Fitting an antibody to a DUF2087 domain

How does an antibody grip a surface where charged side chains lie right beside small and aromatic ones? That is the problem posed by this DUF2087 domain-containing protein from Alphaproteobacteria. Acids need polar partners or water, while neighbouring methyl groups and rings invite close nonpolar contact. Structures and binding effects here are all computed, not measured, and may be mistaken.

The target: MLGMQDKTIDNALLALRKQIIRAGGKGLNHVEVLLRQRGVDMPRVMPPKRQDAAKRGHMRLLVLEALIDGPKPLTGIAEYVSARRPEIDYSVAYTRCGQCLAKLRNAGRVRREGRMWRNRR

The starting antibody Fv: VH: EVQLLESGGGLVQPGGSLRLSCAASGFTFNILLMGWVRQAPGKGLEWVSSIWRESGITYYADSVKGRFTISRDNSKNTLYLQMNSLRAEDTAVYYCAKASVYGGYRAFDYWGQGTLVTVSS VL: DIQMTQSPSSLSASVGDRVTITCRASQYISSKLNWYQQKPGKAPKLLIYSASSLQSGVPSRFSGSGSGTDFTLTISSLQPEDFATYYCQQGYGNIWTFGQGTKVEIK

Modelled complex:
């Protein structure tokens, strides 16, 4: 009963802590108090990971969507993407949109006229 | 390095309308988005609305949606808030604020001094 | 909407004290949490952005920590000019929200 139950209890508390941090639920303070009282080290919890390739493909779709109503500079495309994906800071959106536009241009899907990008056709 | 100056506040009757302006000067390249934040007398800060500089995408707090319209004129570096169907609970100091391109951190790093709107019979 | 809850609502402390203010988000907001200082009759001033980054021109006695849902603003040695109200604000969503504020009074 002793020893093996302690590891099971500690692992369950750590799993619950991780779940609360990632999902934003209540009770984190109580779980952390229990872990501290039991002398359990509490590791850093990393943010939620990306789900799958379909979510990565949303960047390409958002970039093309941003251009539906007319040409835009990279700054305007990055704003559109950052506004639609609020977890992405503008600086990250700017870099990713630039990379995406270069790939789309190489594939013949967009073109650049000066500072403006546009859908081909 | 950016200066923000609000104007257009005053006394207005319930059901009335008012248009606020915010003139930006100085290093206005560094504006990613602008917003309005209000503070009722003796109360906390309440975000009202934001507009992205290049794309013009807008967001509103539920308390003002349908009654207030945010807009900007980038050629004049001026932000506007058209407030319609005003109510007593709209009485507040209205601050203009901006987030920076270079930081990109979704924080209001510069604020105007505010303009008072009083909605009273 | 993402609700932000500050604790305490107010406090009194002496010059030189360590002051701690907490802010809790109703859901995960990563490190997209900002802290502002507001003195009576003045506009708010950004102190801390992205949970822990010190804004230019802000004294080093101010620090921020936290990630996910729980965040803390610390003033390591309270000064007379730190008499103010402090607000947290989440910038994770497109609808931004402030905490209700914490008034710091000097004894």
């Amino acid at each position: 009963m002793l020893g093996m139950q302690d590891k099971t209890i500690d692992n369950a508390l750590l799993a619950l802590r991780k779940q609360i941090i990632r999902a934003g639920g209540k009770g984190l303070n109580h779980v952390e108090v229990l872990l501290r009282q039991r002398g359990v080290d509490m590791p850093r919890v990393m943010p939620p990971k990306r789900q799958d390739a379909a979510k990565r493909g949303h960047m390409r779709l958002l970039v093309l969507e941003a251009l539906i109503d007319g040409p835009k500079p990279l700054t305007g495309i990055a704003e559109y993407v950052s506004a639609r994906r609020p977890e992405i800071d503008y600086s990250v959106a700017y870099t990713r949109c630039g990379q995406c536009l270069a790939k789309l241009r190489n594939a013949g899907r967009v073109r650049r006229e000066g500072r403006m990008w546009r859908n081909r056709r | 390095e950016v200066q923000l100056l609000e104007s257009g506040g005053g006394l207005v009757q319930p059901g009335g309308s008012l248009r606020l302006s915010c003139a930006a000067s100085g290093f206005t390249f560094n504006i990613l988005l602008m917003g309005w934040v209000r503070q009722a007398p003796g109360k906390g800060l309440e975000w009202v609305s934001s507009i992205w500089r290049e794309s013009g995408i807008t967001y509103y707090a539920d308390s003002v949606k349908g009654r207030f319209t945010i807009s900007r004129d980038n050629s004049k570096n001026t932000l506007y808030l058209q407030m319609n169907s005003l109510r007593a609970e709209d009485t507040a100091v209205y601050y203009c604020a901006k987030a920076s391109v270079y930081g990109g951190y979704r924080a209001f790093d510069y604020w105007g001094q505010g303009t008072l709107v009083t909605v009273s019979s | 909407d993402i609700q932000m809850t500050q604790s305490p609502s107010s406090l009194s402390a002496s010059v030189g004290d360590r002051v701690t203010i907490t802010c809790r988000a109703s859901q995960y907001i990563s490190s997209k949490l900002n802290w502002y200082q507001q003195k009576p009759g003045k506009a708010p001033k950004l102190l801390i952005y992205s949970a822990s980054s010190l804004q230019s021109g802000v004294p080093s006695r101010f620090s921020g920590s936290g990630s996910g849902t729980d965040f803390t603003l610390t003033i390591s040695s309270l000064q007379p000019e730190d008499f103010a109200t402090y607000y947290c604000q989440q910038g994770y969503g497109n609808i931004w929200t402030f905490g209700q504020g914490t008034k710091v009074e000097i004894k």

Numbering runs sequentially along each chain. Antibody residues are marked heavy or light, and all others belong to the target.

At the start, heavy W52, E54, S55 and I57 cover the target helix from T75 to A83, with E54 and S55 hydrogen-bonding to E79. Heavy L32 rests against Y90, and heavy R106 meets S82 and P86. Light K32 forms a salt bridge with D89, light N94 bonds to the backbone of A83, light Y92 touches E87, and light Y28 reaches R22, P47 and P48. This is our first incumbent, the design to beat.

We begin with heavy S55H + V101F, which is predicted to be detrimental to binding. The serine hydrogen-bonds to E79 and the valine grazes Y90, whereas the variant cannot be placed reliably. Either larger side chain might crowd the site.

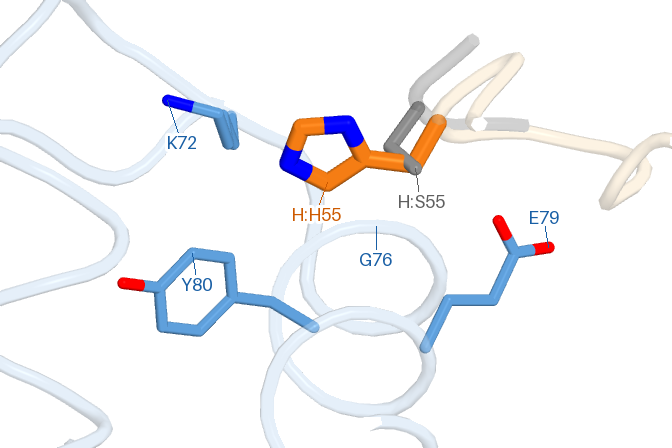
Heavy S55H near target K72, G76, E79 and Y80, with the old side chain gray, the new one orange and the target blue. Each close-up shows one of several predicted models, with close polar atoms joined by dashes; the discussion ignores those that don't recur across predictions.

In round two, heavy A99I is expected to bind more strongly than the incumbent, and replaces it. Neither residue keeps contact with the target, so the effect is probably indirect, through the shape of the third heavy loop. Heavy Y102 now meets S91, and the heavy G103 backbone bonds to D89, while the light K32 salt bridge goes and heavy R106 loosens its hold.

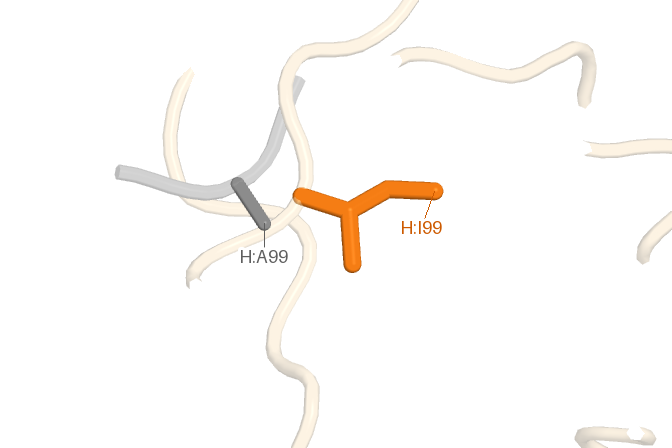
Heavy A99I, with the old binder overlaid on the new pose and no target residue near enough to draw.

The model says light I95L leaves the interface about as strong. Neither isomer engages the target from this spot in the third light loop, and the incumbent stays.

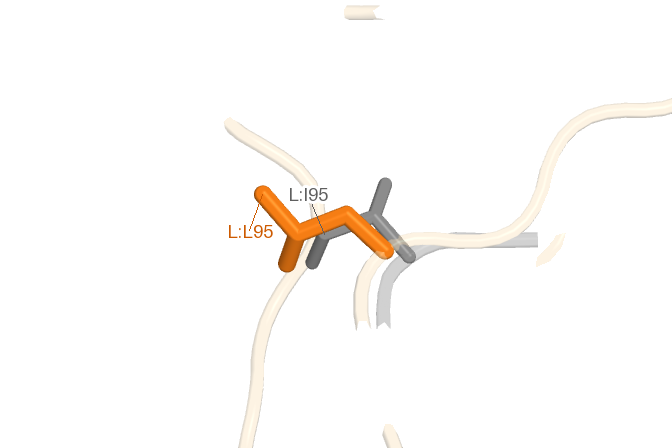
Light I95L, with no target residue near enough to draw.

Applied to this binder, heavy W52F is predicted to be highly detrimental. Tryptophan spans E79, S82 and A83, but phenylalanine misses S82. The smaller ring presumably covers too little of the helix.

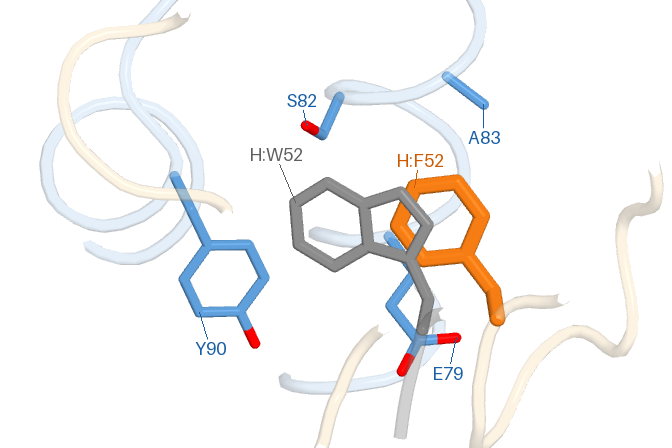
Heavy W52F beside target E79, S82, A83 and Y90.

Next, heavy R106I + light Y28M is computed to bind far less strongly. The arginine skims S82 and P86, and the tyrosine lies against P47 and P48. The variant has no dependable pose, and we cannot divide the blame.

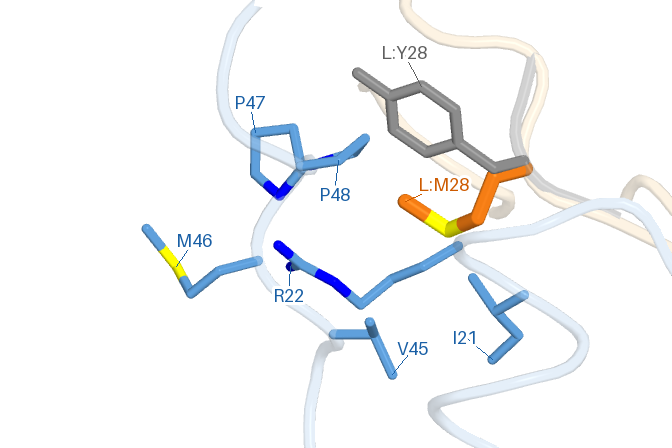
Light Y28M overlaid on the earlier pose, near target I21, R22 and V45 to P48.

The model says heavy R106A alone greatly weakens the interface. Again no trustworthy pose emerges. The arginine's faint contacts do not explain so large a loss; perhaps it supports its own loop, or its charge suits this acidic region.

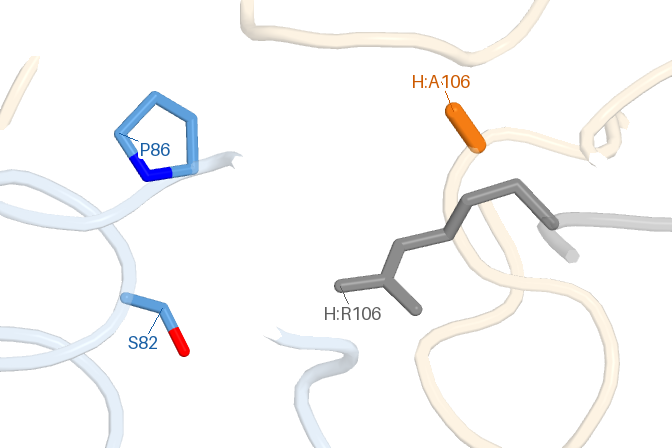
Heavy R106A beside target S82 and P86.

In round seven, light K32I is predicted to harm binding. The lysine only brushes E87, and isoleucine makes no lasting contact. The pose shifts, parting heavy I57 from A83 and heavy Y102 from S91, and breaking the light N94 bond to A83. A positive charge near the acidic loop may help orient the antibody.

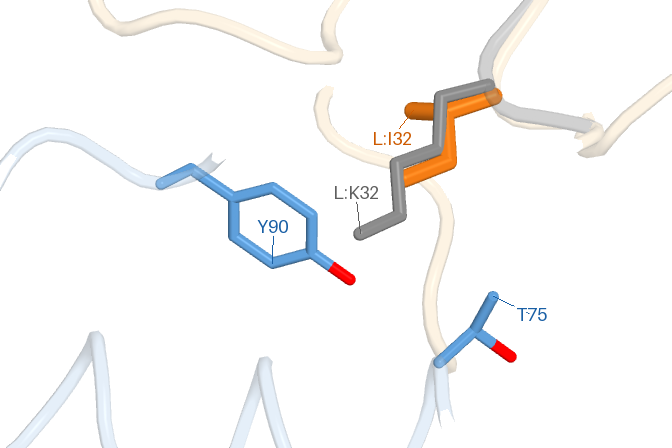
Light K32I, with the old binder overlaid on the new pose, and target T75 and Y90.

The heavy G103R variant is expected to bind about as strongly as the incumbent, which stays. Both residues bond to D89 through the backbone, and the added charge finds no salt bridge.

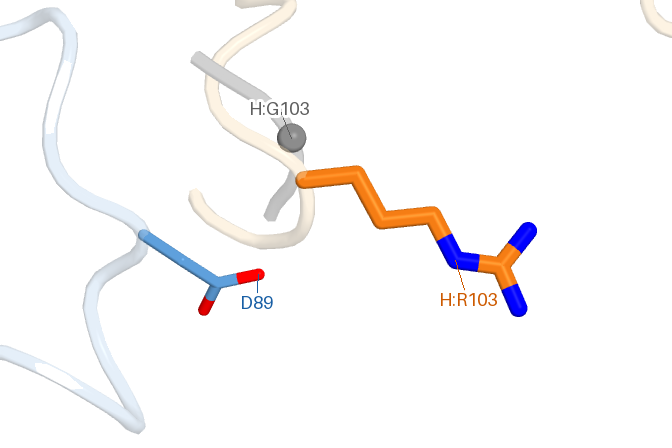
Heavy G103R near target D89, with the old binder overlaid on the new pose.

According to the model, heavy W52Y weakens the interface. Like phenylalanine, tyrosine keeps E79 and A83 but misses S82, and heavy Y102 also leaves S91. Both results suggest that this position needs the breadth of tryptophan's double ring.

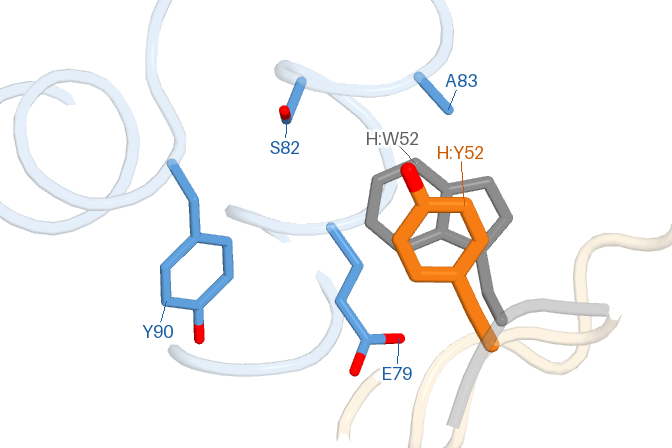
Heavy W52Y beside target E79, S82, A83 and Y90.

In round ten, heavy Y59F is predicted to benefit binding, and is carried forward. Tyrosine hardly reaches A83, whereas phenylalanine settles against it, and light N94 gains contact with P86. Dropping the hydroxyl plausibly lets the ring approach alanine's methyl group without burying a polar atom.

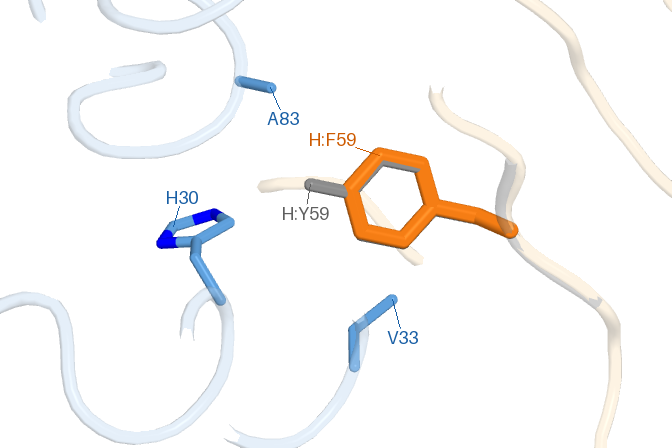
Heavy Y59F near target H30, V33 and A83, with the old binder overlaid on the new pose.

Heavy L32V + F59V is computed to bind far less strongly than this new incumbent. The leucine leans on Y90 and the phenylalanine on A83; with both shortened, the model finds no convincing pose. Lost nonpolar reach is a likely cause, at either position or both.

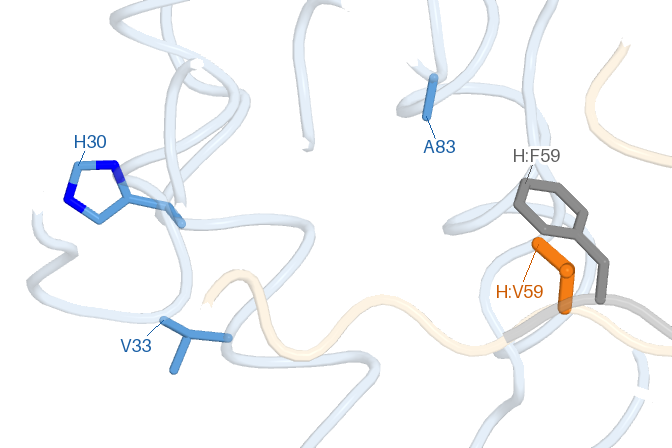
Heavy F59V near target H30, V33 and A83.

The model says heavy F29S + E54D strengthens the interface, and the pair joins the incumbent. Heavy position 29 stays off the target throughout. At heavy 54, glutamate touches P73 and G76, while the shorter aspartate touches P73 and T75 and hydrogen-bonds to T75. The backbone bond to E79 survives, though the two acids now sit close. Heavy S55 gains G76, and light N94 loses P86. The new hydrogen bond may outweigh the repulsion, but neither mutation is tested alone.

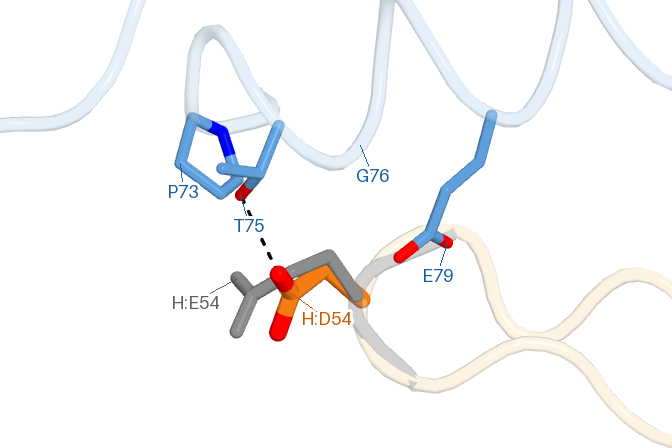
Heavy E54D near target P73, T75, G76 and E79, with the old binder overlaid on the new pose.

Heavy F59Y + light Y49F is predicted to be detrimental. With its hydroxyl restored, the heavy ring draws back from A83, while light position 49, in the framework, has no stable contact either way. Round ten points to the hydroxyl, although the light mutation may contribute.

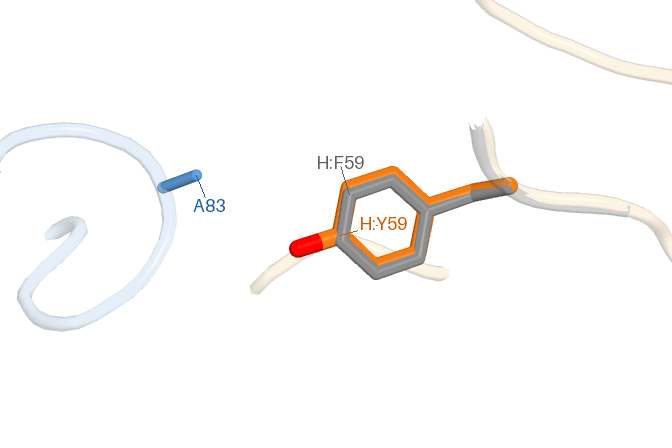
Heavy F59Y near target A83, with the old binder overlaid on the new pose.

In round fourteen, heavy G103S is expected to bind less strongly. Glycine's backbone bond to D89 gives way to a glancing touch. Since arginine was tolerated earlier, size alone is no explanation; what seems to matter is keeping that bond.

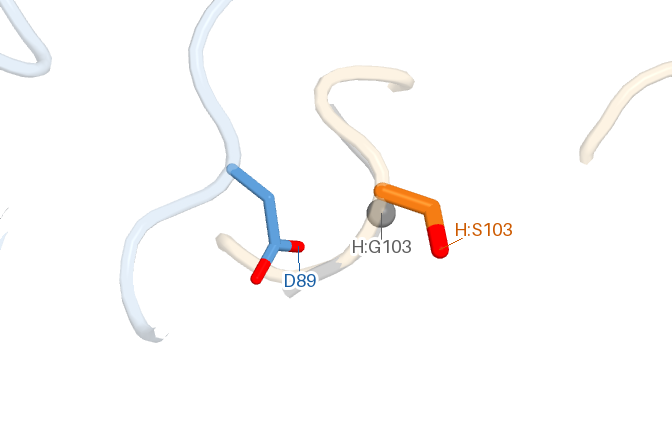
Heavy G103S near target D89, with the old binder overlaid on the new pose.

The model says heavy R106A + Y110R severely weakens the interface. The original arginine just reaches S82, the tyrosine has no regular contact, and the variant's placement is uncertain. Heavy R106A was already costly alone, and an arginine further along does not rescue it.

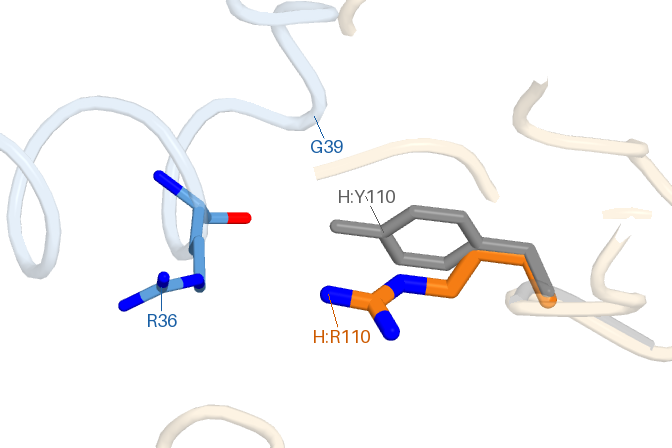
Heavy Y110R overlaid on the earlier pose, near target R36 and G39.

Heavy S55T is predicted to be highly detrimental. Threonine keeps serine's hydrogen bonds to E79 and contact with G76, and adds K72 and Y80. But the pose shifts, and although heavy W52 gains A83, heavy D54 no longer nestles against T75. The extra methyl probably wedges the loop out of place, so more contact need not mean a better fit.

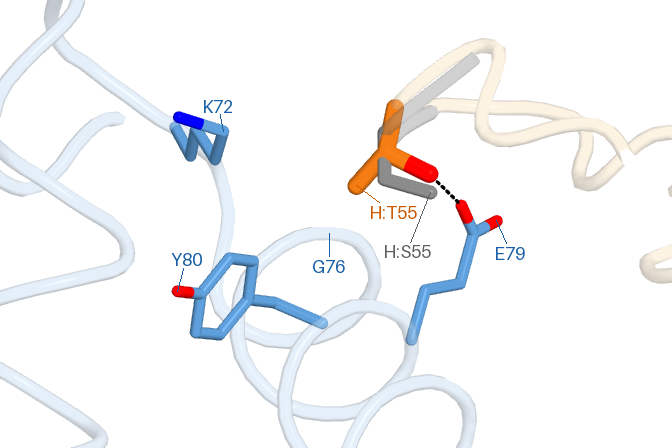
Heavy S55T near target K72, G76, E79 and Y80, with the old binder overlaid on the new pose.

The best design overall thus carries heavy F29S + E54D + Y59F + A99I, with the light chain unchanged. Its interface is modelled with confidence, and its predicted binding is far better than at the start.

Its sequence: VH: EVQLLESGGGLVQPGGSLRLSCAASGFTSNILLMGWVRQAPGKGLEWVSSIWRDSGITFYADSVKGRFTISRDNSKNTLYLQMNSLRAEDTAVYYCAKISVYGGYRAFDYWGQGTLVTVSS VL: DIQMTQSPSSLSASVGDRVTITCRASQYISSKLNWYQQKPGKAPKLLIYSASSLQSGVPSRFSGSGSGTDFTLTISSLQPEDFATYYCQQGYGNIWTFGQGTKVEIK

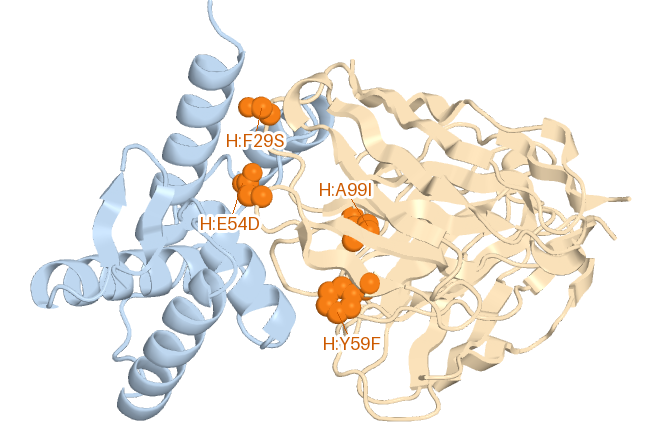
The final complex, target pale blue and binder pale orange, with side chains that differ from the start as orange spheres.

So what does this target want? The predictions favor a close fit from the second heavy loop: tryptophan at heavy 52 across E79 and S82, a small serine at heavy 55 bonding to E79, and nonpolar heavy I57 and F59 around Y80 and A83. Aspartate at heavy 54 bonds to T75, though its benefit is seen only alongside heavy F29S. Heavy L32, V101 and Y102 gather around Y90, heavy G103 offers its backbone to D89, and light N94 bonds to the backbone of A83. The predictions also favor isoleucine at heavy 99 and the positive side chains at heavy 106 and light 32, despite little direct contact. They argue against removing those charges, shrinking the ring at heavy 52, enlarging heavy 55, putting a hydroxyl on the ring beside A83, or disturbing the backbone bond to D89.